The binder covered a stretch of β-strands and neighbouring loops on Imm1, an immunity protein from Planctomycetaceae. That surface mixes exposed aromatic and aliphatic side chains with asparagines, a few basic residues on the strands and several acidic ones in the loops.

The target sequence, possibly one domain of the protein, was: MEQMFLIMLPGNGYKAEKLRVAKLSLSEARSIVEKLTGEFCEGIYANLFDDNEDYVNILGGHEGKYVCTYNTLMEGSLFVYRPGCSTMSPKDERVSINESDYYPPEVIVDAETAAQLLYEFIRQGNIPDGFNWHE

The starting binder was this nanobody: QVQLQESGGGLVQPGGSLRLSCAASGSFGFFVREGWYRQAPGKQREQVATIFDEDMIIYADSVKGRFTISRDNAKNTVYLQMNSLKPEDTAVYYCNARFLGPNLNAFDSWGQGTQVTVSS

Co-folded model of the target and the binder:
Amino acid sequence: MEQMFLIMLPGNGYKAEKLRVAKLSLSEARSIVEKLTGEFCEGIYANLFDDNEDYVNILGGHEGKYVCTYNTLMEGSLFVYRPGCSTMSPKDERVSINESDYYPPEVIVDAETAAQLLYEFIRQGNIPDGFNWHE
Amino acid sequence: QVQLQESGGGLVQPGGSLRLSCAASGSFGFFVREGWYRQAPGKQREQVATIFDEDMIIYADSVKGRFTISRDNAKNTVYLQMNSLKPEDTAVYYCNARFLGPNLNAFDSWGQGTQVTVSS
Repeated sequence: MEQMFLIMLPGNGYKAEKLRVAKLSLSEARSIVEKLTGEFCEGIYANLFDDNEDYVNILGGHEGKYVCTYNTLMEGSLFVYRPGCSTMSPKDERVSINESDYYPPEVIVDAETAAQLLYEFIRQGNIPDGFNWHE
Repeated sequence: QVQLQESGGGLVQPGGSLRLSCAASGSFGFFVREGWYRQAPGKQREQVATIFDEDMIIYADSVKGRFTISRDNAKNTVYLQMNSLKPEDTAVYYCNARFLGPNLNAFDSWGQGTQVTVSS
């Protein structure tokens, strides 16, 4: 049976666009991630449509800066960290990923990383290997 | 931020009925999923019933045909009608909701839980 995924991404104003897909190419994932330039909706949400309590969030996109998380209902969130990093810096070292949200630089990744995460998640339906996951 | 307020728990005899309510309040953008979980002492929390945005509903096998989940979108309230209650339904029942904020950042919120006790 083919697995279906729900992807929610920016639309006009406060409306989000919903996509239901069984698979996604890397180039399609890149295009979706790079649409994050919005005034109102600056993120992507994705989950396995019918029974998965886990989800991926990709936030930001302003100036090519993203924060990526994998989230479980019972166990909380993991962030993709830059290589060689595993903890967040003190609060005074925050970087903007949009006009309202700031994050430590250790969890700021580029569009290629965000697109690869989305691609791999849609392919597998669970937390993808090959990313530097930490709390 | 979303806050969940549960009501409707209590003590009931076997074969009886209860209706649980979970009202959501606060600032949120889009509904993703909402439902009920339960946890008996010494057991893992288990899904009871979940309703999704597209009217997809999932029930645990142990409650199919006895429990009905529904959602009043105008009131942001989810209901669990529990009929033909059995002693093994005794547990703390938790409301859970997933919403997306304006930035499509997702939040899972939990209620504090309401006790359902089924005994003679």

All structures and binding outcomes here were predicted by a model, and none was measured in an experiment. Residues are numbered sequentially along each chain, without an antibody numbering scheme. Each trial was compared with the parent, meaning the best design up to that point.

At the start, the binder's CDR3 lay across target Y45 and Y55, its CDR2 reached K18 and F49, and its CDR1 touched A16 and Y45. Binder framework residues Y37 and W110 rested against target L73 and M74.

## Trial 1: F52Y

The CDR2 swap F52Y came out ahead in the prediction. The phenylalanine had only grazed target F49, whereas the tyrosine lay against L6 and F49 and hydrogen-bonded to N47 and the F49 backbone. Tyrosine probably suited this partly greasy, partly polar spot because it adds a hydroxyl while keeping the ring. Binder Y37 and T50 also gained hydrogen bonds to target N52, although CDR3 gave up some contact. This variant became the parent.

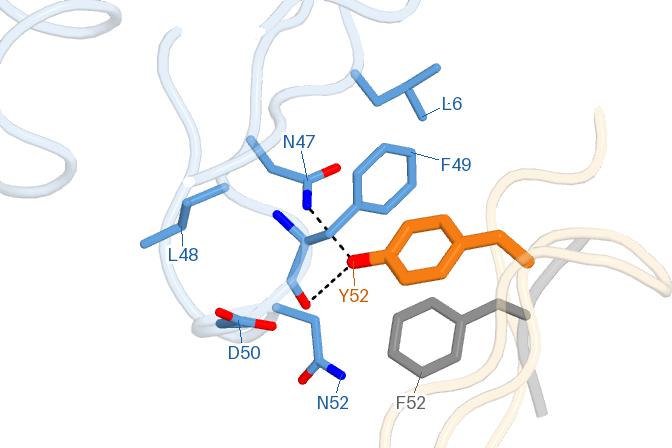
F52Y, with the old side chain in gray, the new one in orange and target residues, including L6, N47 and F49, in blue. The close-ups each come from a single predicted structure, whose polar contacts are dashed; some don't hold up in repeat predictions, and the text doesn't count them.

## Trial 2: D53F

With D53F, also in CDR2, the nanobody was predicted to bind worse. In the parent, the aspartate formed salt bridges with target K18 and R20. Phenylalanine leaned on target L6 and K18 instead, but could not pair with either charge. Farther away, binder R33 and Y37 lost hydrogen bonds to target N52, so the cost may not have been purely local.

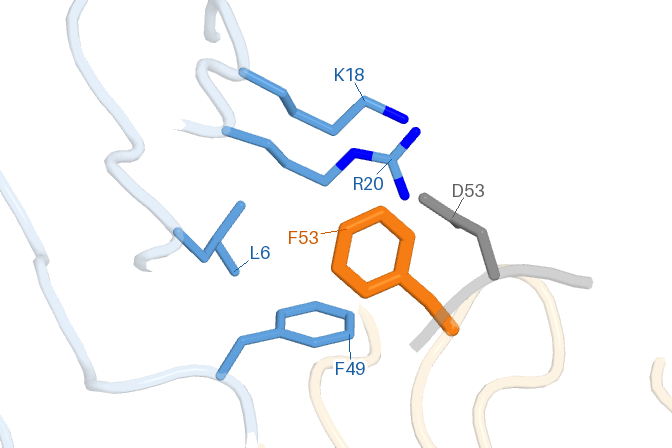
D53F beside target L6, K18, R20 and F49.

## Trial 3: D55S, R98S and L104R

Combining D55S in CDR2 with R98S and L104R in CDR3 put the design far behind in the prediction. Binder D55 had paired with target R20, R98 had engaged target Y45 and Y55, and L104 had nestled against target L9, P10 and G43. The variant could not be placed reliably on the target, so there were no new contacts to interpret, and no single swap could be blamed.

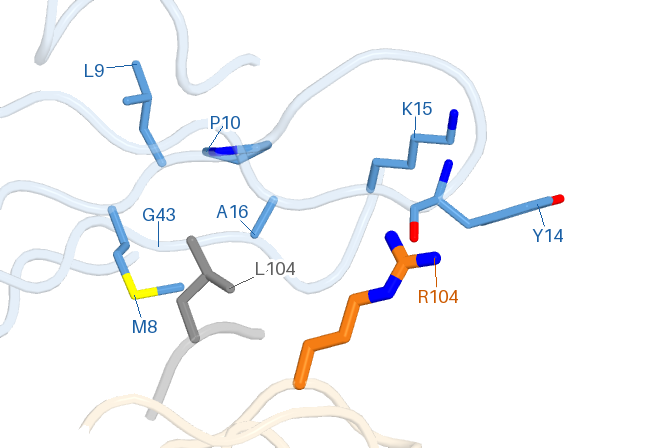
L104R, with the variant laid onto the parent's pose, near target L9, P10 and G43.

## Trial 4: D53G

D53G left predicted binding about the same. Glycine gave up the salt bridges to target K18 and R20 and made no lasting contact of its own, while binder R33 and Y37 found hydrogen bonds to target N52 and E53, respectively. The salt bridges therefore looked dispensable, and lost charge alone was unlikely to explain D53F. The parent kept its aspartate.

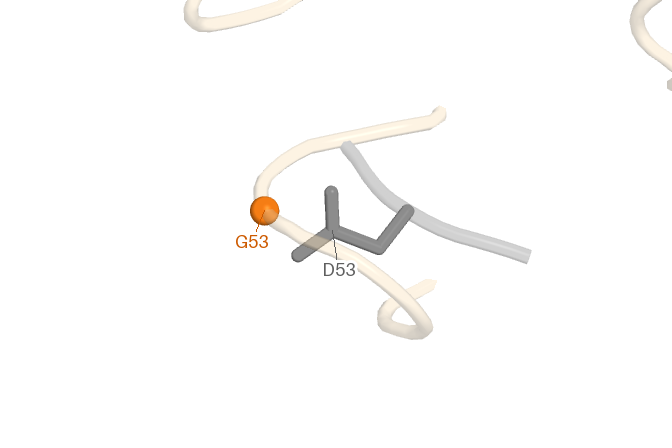
D53G, with the old binder laid onto the new pose and no target residue near enough to draw.

## Trial 5: Y52R

Predicted binding worsened with Y52R. Arginine still hydrogen-bonded to target N47 and touched F49, but it lost the tyrosine's contact with L6 and its bond to the F49 backbone. A flexible, charged chain was apparently a poor substitute for a flat ring on this patch.

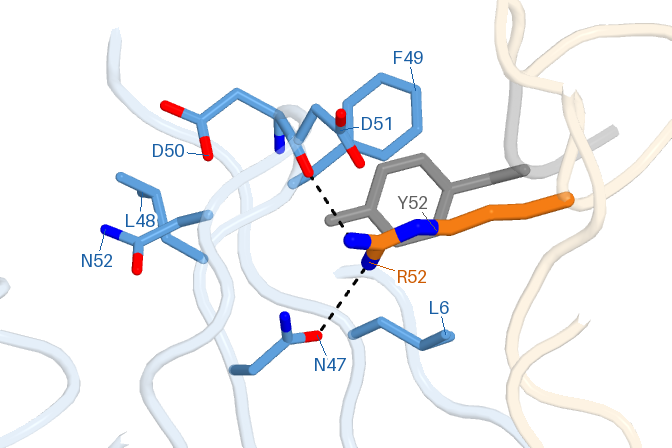
Y52R among target L6, N47, F49 and N52.

## Trial 6: R98S

On its own, R98S came out behind in the prediction. The arginine had stretched along target Y45 and Y55, hydrogen-bonding to Y45 and to the backbone of N52 and E53. Serine held no consistent contact, presumably because it was too short to reach either the rings or the loop.

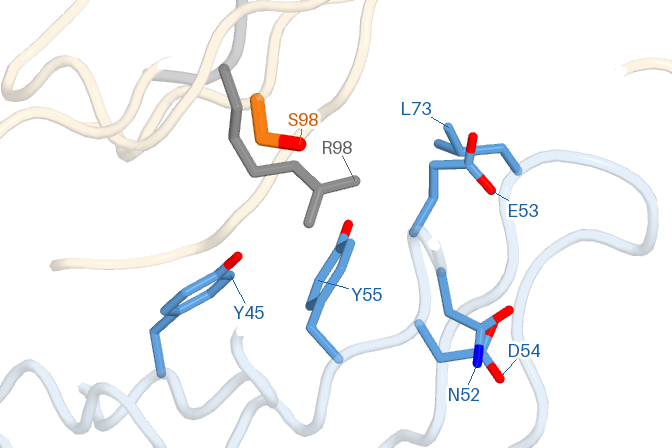
R98S with target Y45, N52, E53 and Y55.

## Trial 7: R33E

The CDR1 charge reversal R33E finished about level with the parent in the prediction. Arginine had bonded to the backbone of target N52, and glutamate also found a hydrogen bond to that residue. The binder shifted, gaining bonds from its backbone to target K18 but losing others, including that between binder Y52 and target N47. These changes may have cancelled out, and the swap was not kept.

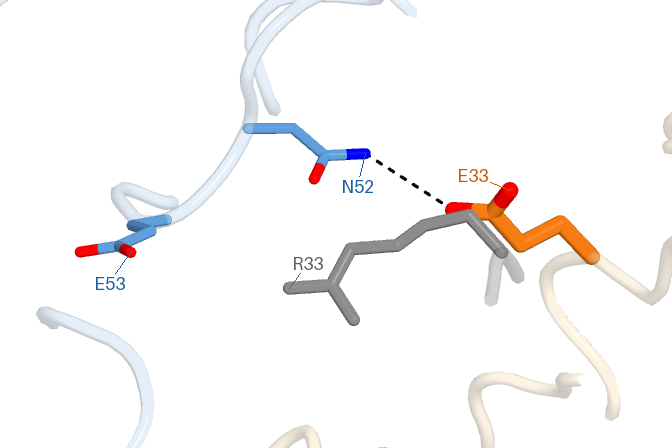
R33E next to target N52 and E53.

## Trial 8: Y52W

Y52W was predicted to bind about as well as the parent. Tryptophan rested on target N47 and F49 without the tyrosine's hydrogen bonds. Its broader ring may have made up the difference, which suggested that the hydroxyl was not the only way to satisfy this site. Tyrosine stayed.

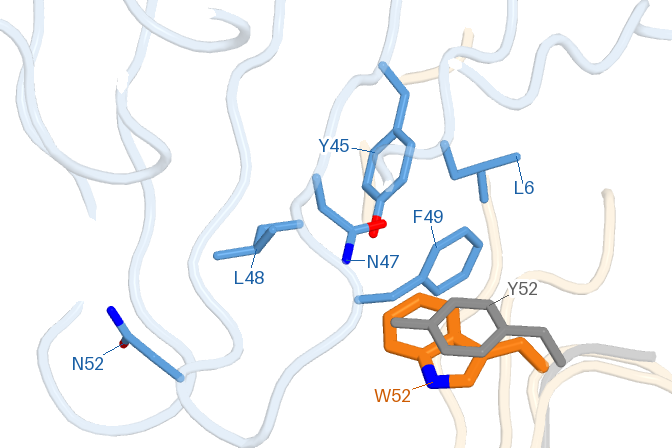
Y52W with target L6, Y45, N47 and F49.

## Trial 9: V32R

The prediction placed V32R, in CDR1, behind the parent. Valine had sat against target Y45, while arginine found no stable partner. New polar contacts elsewhere, including a salt bridge from binder R45 to target E53, did not compensate. A compact nonpolar side chain seemed to fit better here, perhaps partly because the positive target K18 lay nearby.

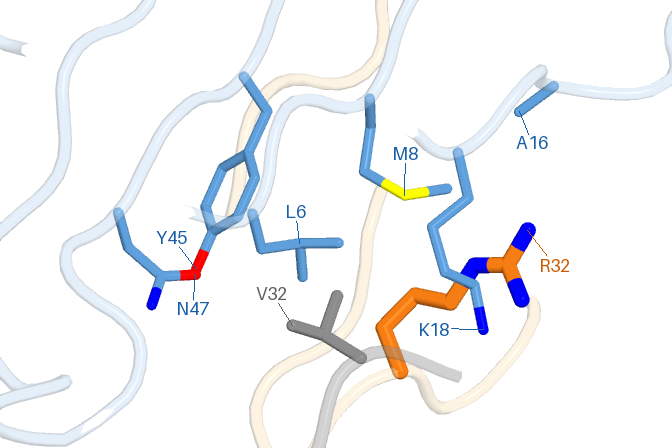
V32R near target M8, K18 and Y45.

## Trial 10: D53Y

D53Y was predicted to bind worse. Tyrosine lay along target K18 and hydrogen-bonded to it, replacing the salt bridges to K18 and R20. As with phenylalanine, binder Y37 lost its bond to target N52. Since glycine had been tolerated and both rings had not, bulk was a likelier problem than the missing charge.

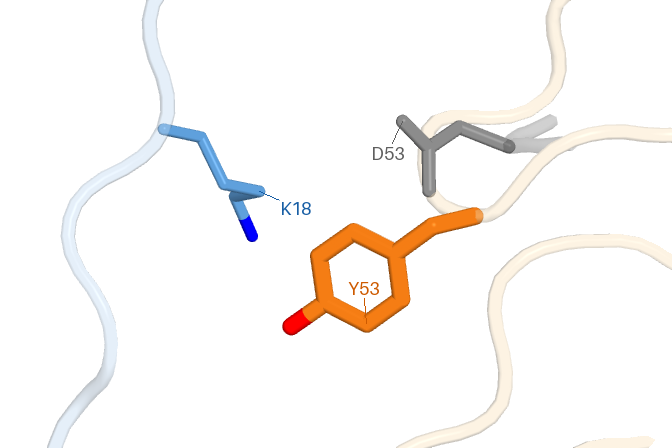
D53Y beside target K18, with the old binder laid onto the new pose.

## Trial 11: D53W, D55E and R98L

Together, D53W, D55E and R98L were predicted to bind far worse. The swaps altered both aspartates facing target R20 and removed the arginine lying on target Y45 and Y55. No trustworthy binding arrangement emerged. Another large ring at binder position 53 was a plausible liability, but its effect could not be separated from the others.

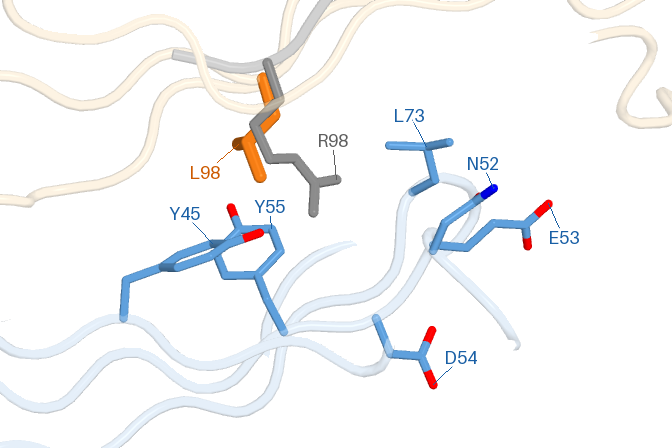
R98L with target Y45, N52, E53 and Y55.

## Trial 12: P102R

With P102R in CDR3, the design was predicted to bind better. Proline had only skimmed target C41, and arginine made fuller contact with it. The binder also moved, so that the backbones of its F31 and V32 bonded to target K18 and its R33 formed a salt bridge with target D51, while V32 left target Y45.

The new arginine had no salt bridge of its own, so the benefit may have come from its reach or from freeing the loop of proline's constraint. The parent now carried F52Y and P102R.

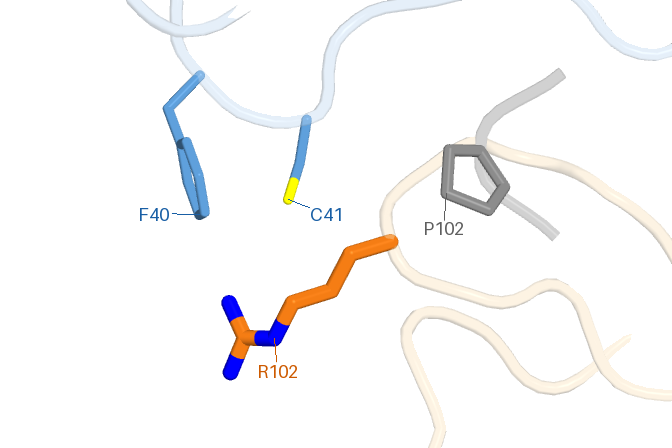
P102R near target F40 and C41, with the old binder laid onto the new pose.

## Trial 13: R98M

R98M fell behind the new parent in the prediction. In this pose, arginine hydrogen-bonded to target Y45 and the N52 backbone and touched L73. Methionine merely rested against N52, and binder R33 and Y37 lost their links to target D51. The arginine's polar tip probably helped hold the binder against that loop.

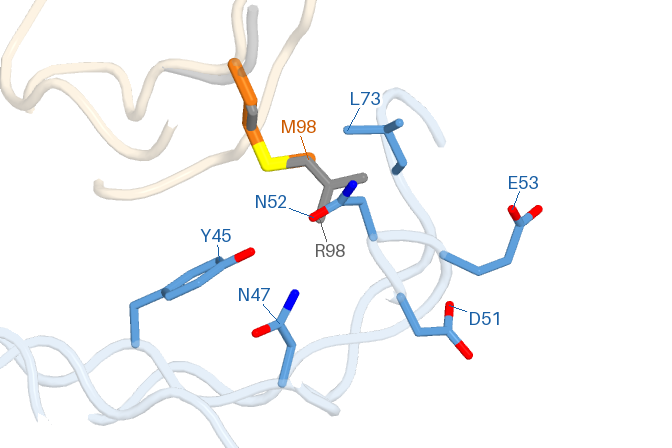
R98M among target Y45, D51, N52 and L73.

## Trial 14: F31R

The CDR1 swap F31R was predicted to bind worse. Either residue bonded to target K18 through its backbone, which needs no particular side chain. Binder V32 regained target Y45 while binder R102 lost target C41, but that exchange did not clearly explain the result.

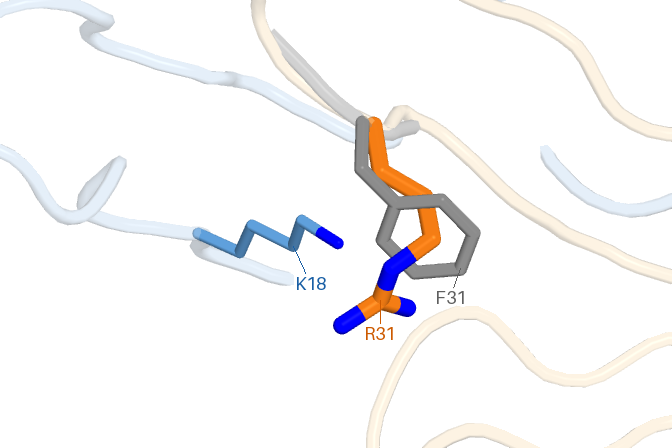
F31R beside target K18.

## Trial 15: F30Y

F30Y, in CDR1, made little difference to predicted binding. Phenylalanine had brushed target M8, Y14, A16 and C41, and tyrosine settled against A16. Its hydroxyl gained no hydrogen bond to the target, which may be why the chemistry that helped at binder position 52 added nothing here. The parent was unchanged.

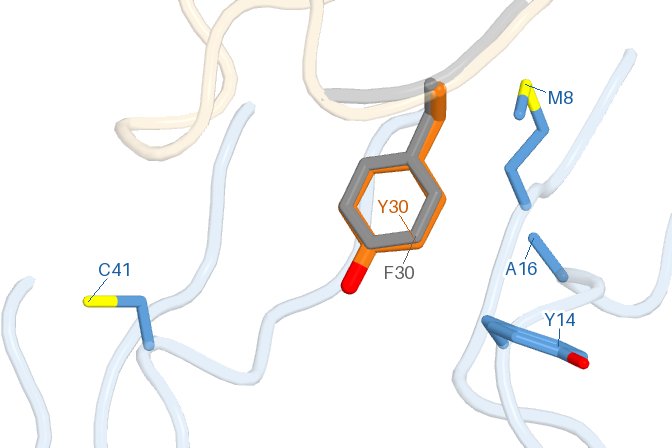
F30Y with target M8, Y14, A16 and C41.

## Trial 16: F31R, R98M and N105R

The combination of F31R, R98M and N105R came out far behind in the prediction. In a shifted pose, R31 kept the backbone bond to target K18, and M98 lay on target Y45 and Y55. Binder N105 had hardly engaged the target, whereas R105 touched target L59 and hydrogen-bonded to target Y103. Links to target D51 and C41 disappeared, but the contacts did not account for so large a drop.

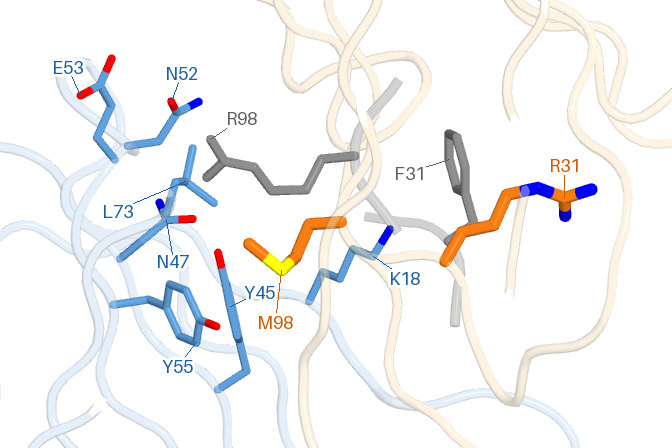
R98M and F31R with target K18, Y45, N52 and Y55.

## Trial 17: F30L

The nanobody carrying F30L was predicted to bind worse. Leucine pressed against target Y14, K15 and A16, where phenylalanine had made only glancing contact, so the contacts offered no clear reason. Taken with the neutral tyrosine swap, the result hinted at a preference for an aromatic ring.

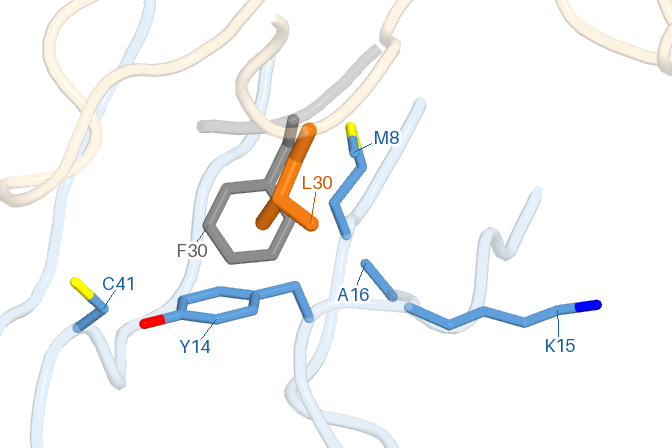
F30L near target M8, Y14, K15 and A16.

## Trial 18: F31R, R98M and L104G

F31R, R98M and L104G together came out ahead in the prediction. Glycine gave up the leucine's contacts with target G43 and L59 but kept its backbone bond to N57. R31 retained the backbone bond to target K18, and M98 traded the arginine's hydrogen bonds for a seat on target Y45 and Y55. The binder shifted, bringing its F30 onto target M8 and K15 and its V32 onto Y45, while losing its links to target D51.

F31R and R98M had each been unfavorable alone, so context evidently mattered. A small, flexible glycine may have let CDR3 settle differently, but L104G was never tried alone and could not be given the credit. All three swaps were carried forward.

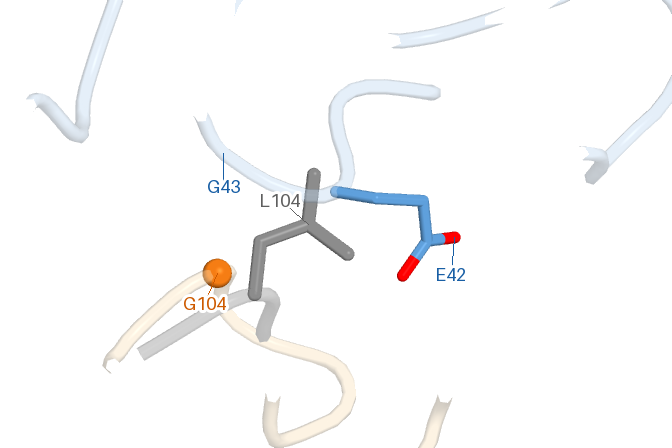
L104G beside target E42 and G43, with the old binder laid onto the new pose.

## The resulting design

The best design carried F31R, F52Y, R98M, P102R and L104G. It was predicted to bind far better than the starting nanobody, and its interface was modelled with confidence.

Its sequence was: QVQLQESGGGLVQPGGSLRLSCAASGSFGFRVREGWYRQAPGKQREQVATIYDEDMIIYADSVKGRFTISRDNAKNTVYLQMNSLKPEDTAVYYCNAMFLGRNGNAFDSWGQGTQVTVSS

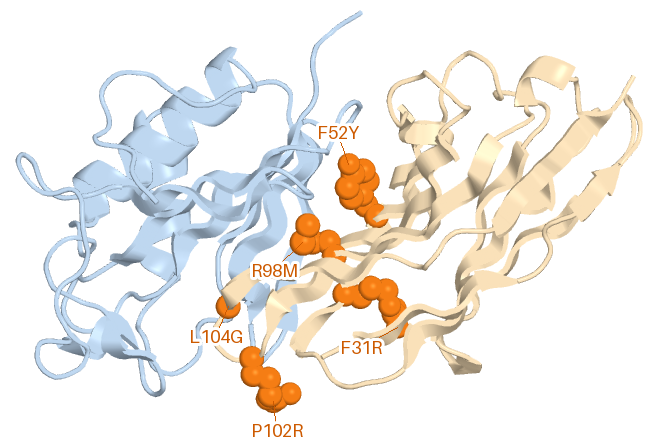
The whole final complex, with the target in pale blue, the binder in pale orange and side chains that differ from the start as orange spheres.

## What this target wanted

The predictions favored nonpolar cover over the strands, with hydrogen bonds around it. Binder position 52 did best with tyrosine or tryptophan against target N47 and F49. Position 30 preferred an aromatic ring to leucine, and position 32 preferred valine to arginine near target M8 and Y45. In the final model, binder R33, Y37, Q47, T50 and Y52 all hydrogen-bonded to target N52, backbone groups held target K18 and N57, and the unchanged binder W110 covered target L73 and M74.

In CDR3, the predictions favored arginine over proline at 102 and a long side chain at 98, within reach of target Y45 and Y55. Arginine beat both single replacements at 98, and methionine came out ahead only alongside R31 and G104, so those three are best treated as a set.

The modelled results argued against aromatic bulk at binder position 53, where aspartate or glycine sufficed, and against arginine at 52 or serine at 98. Arginine at 104 or 105 also deserved caution, although each appeared only within a combination that was predicted to bind far worse.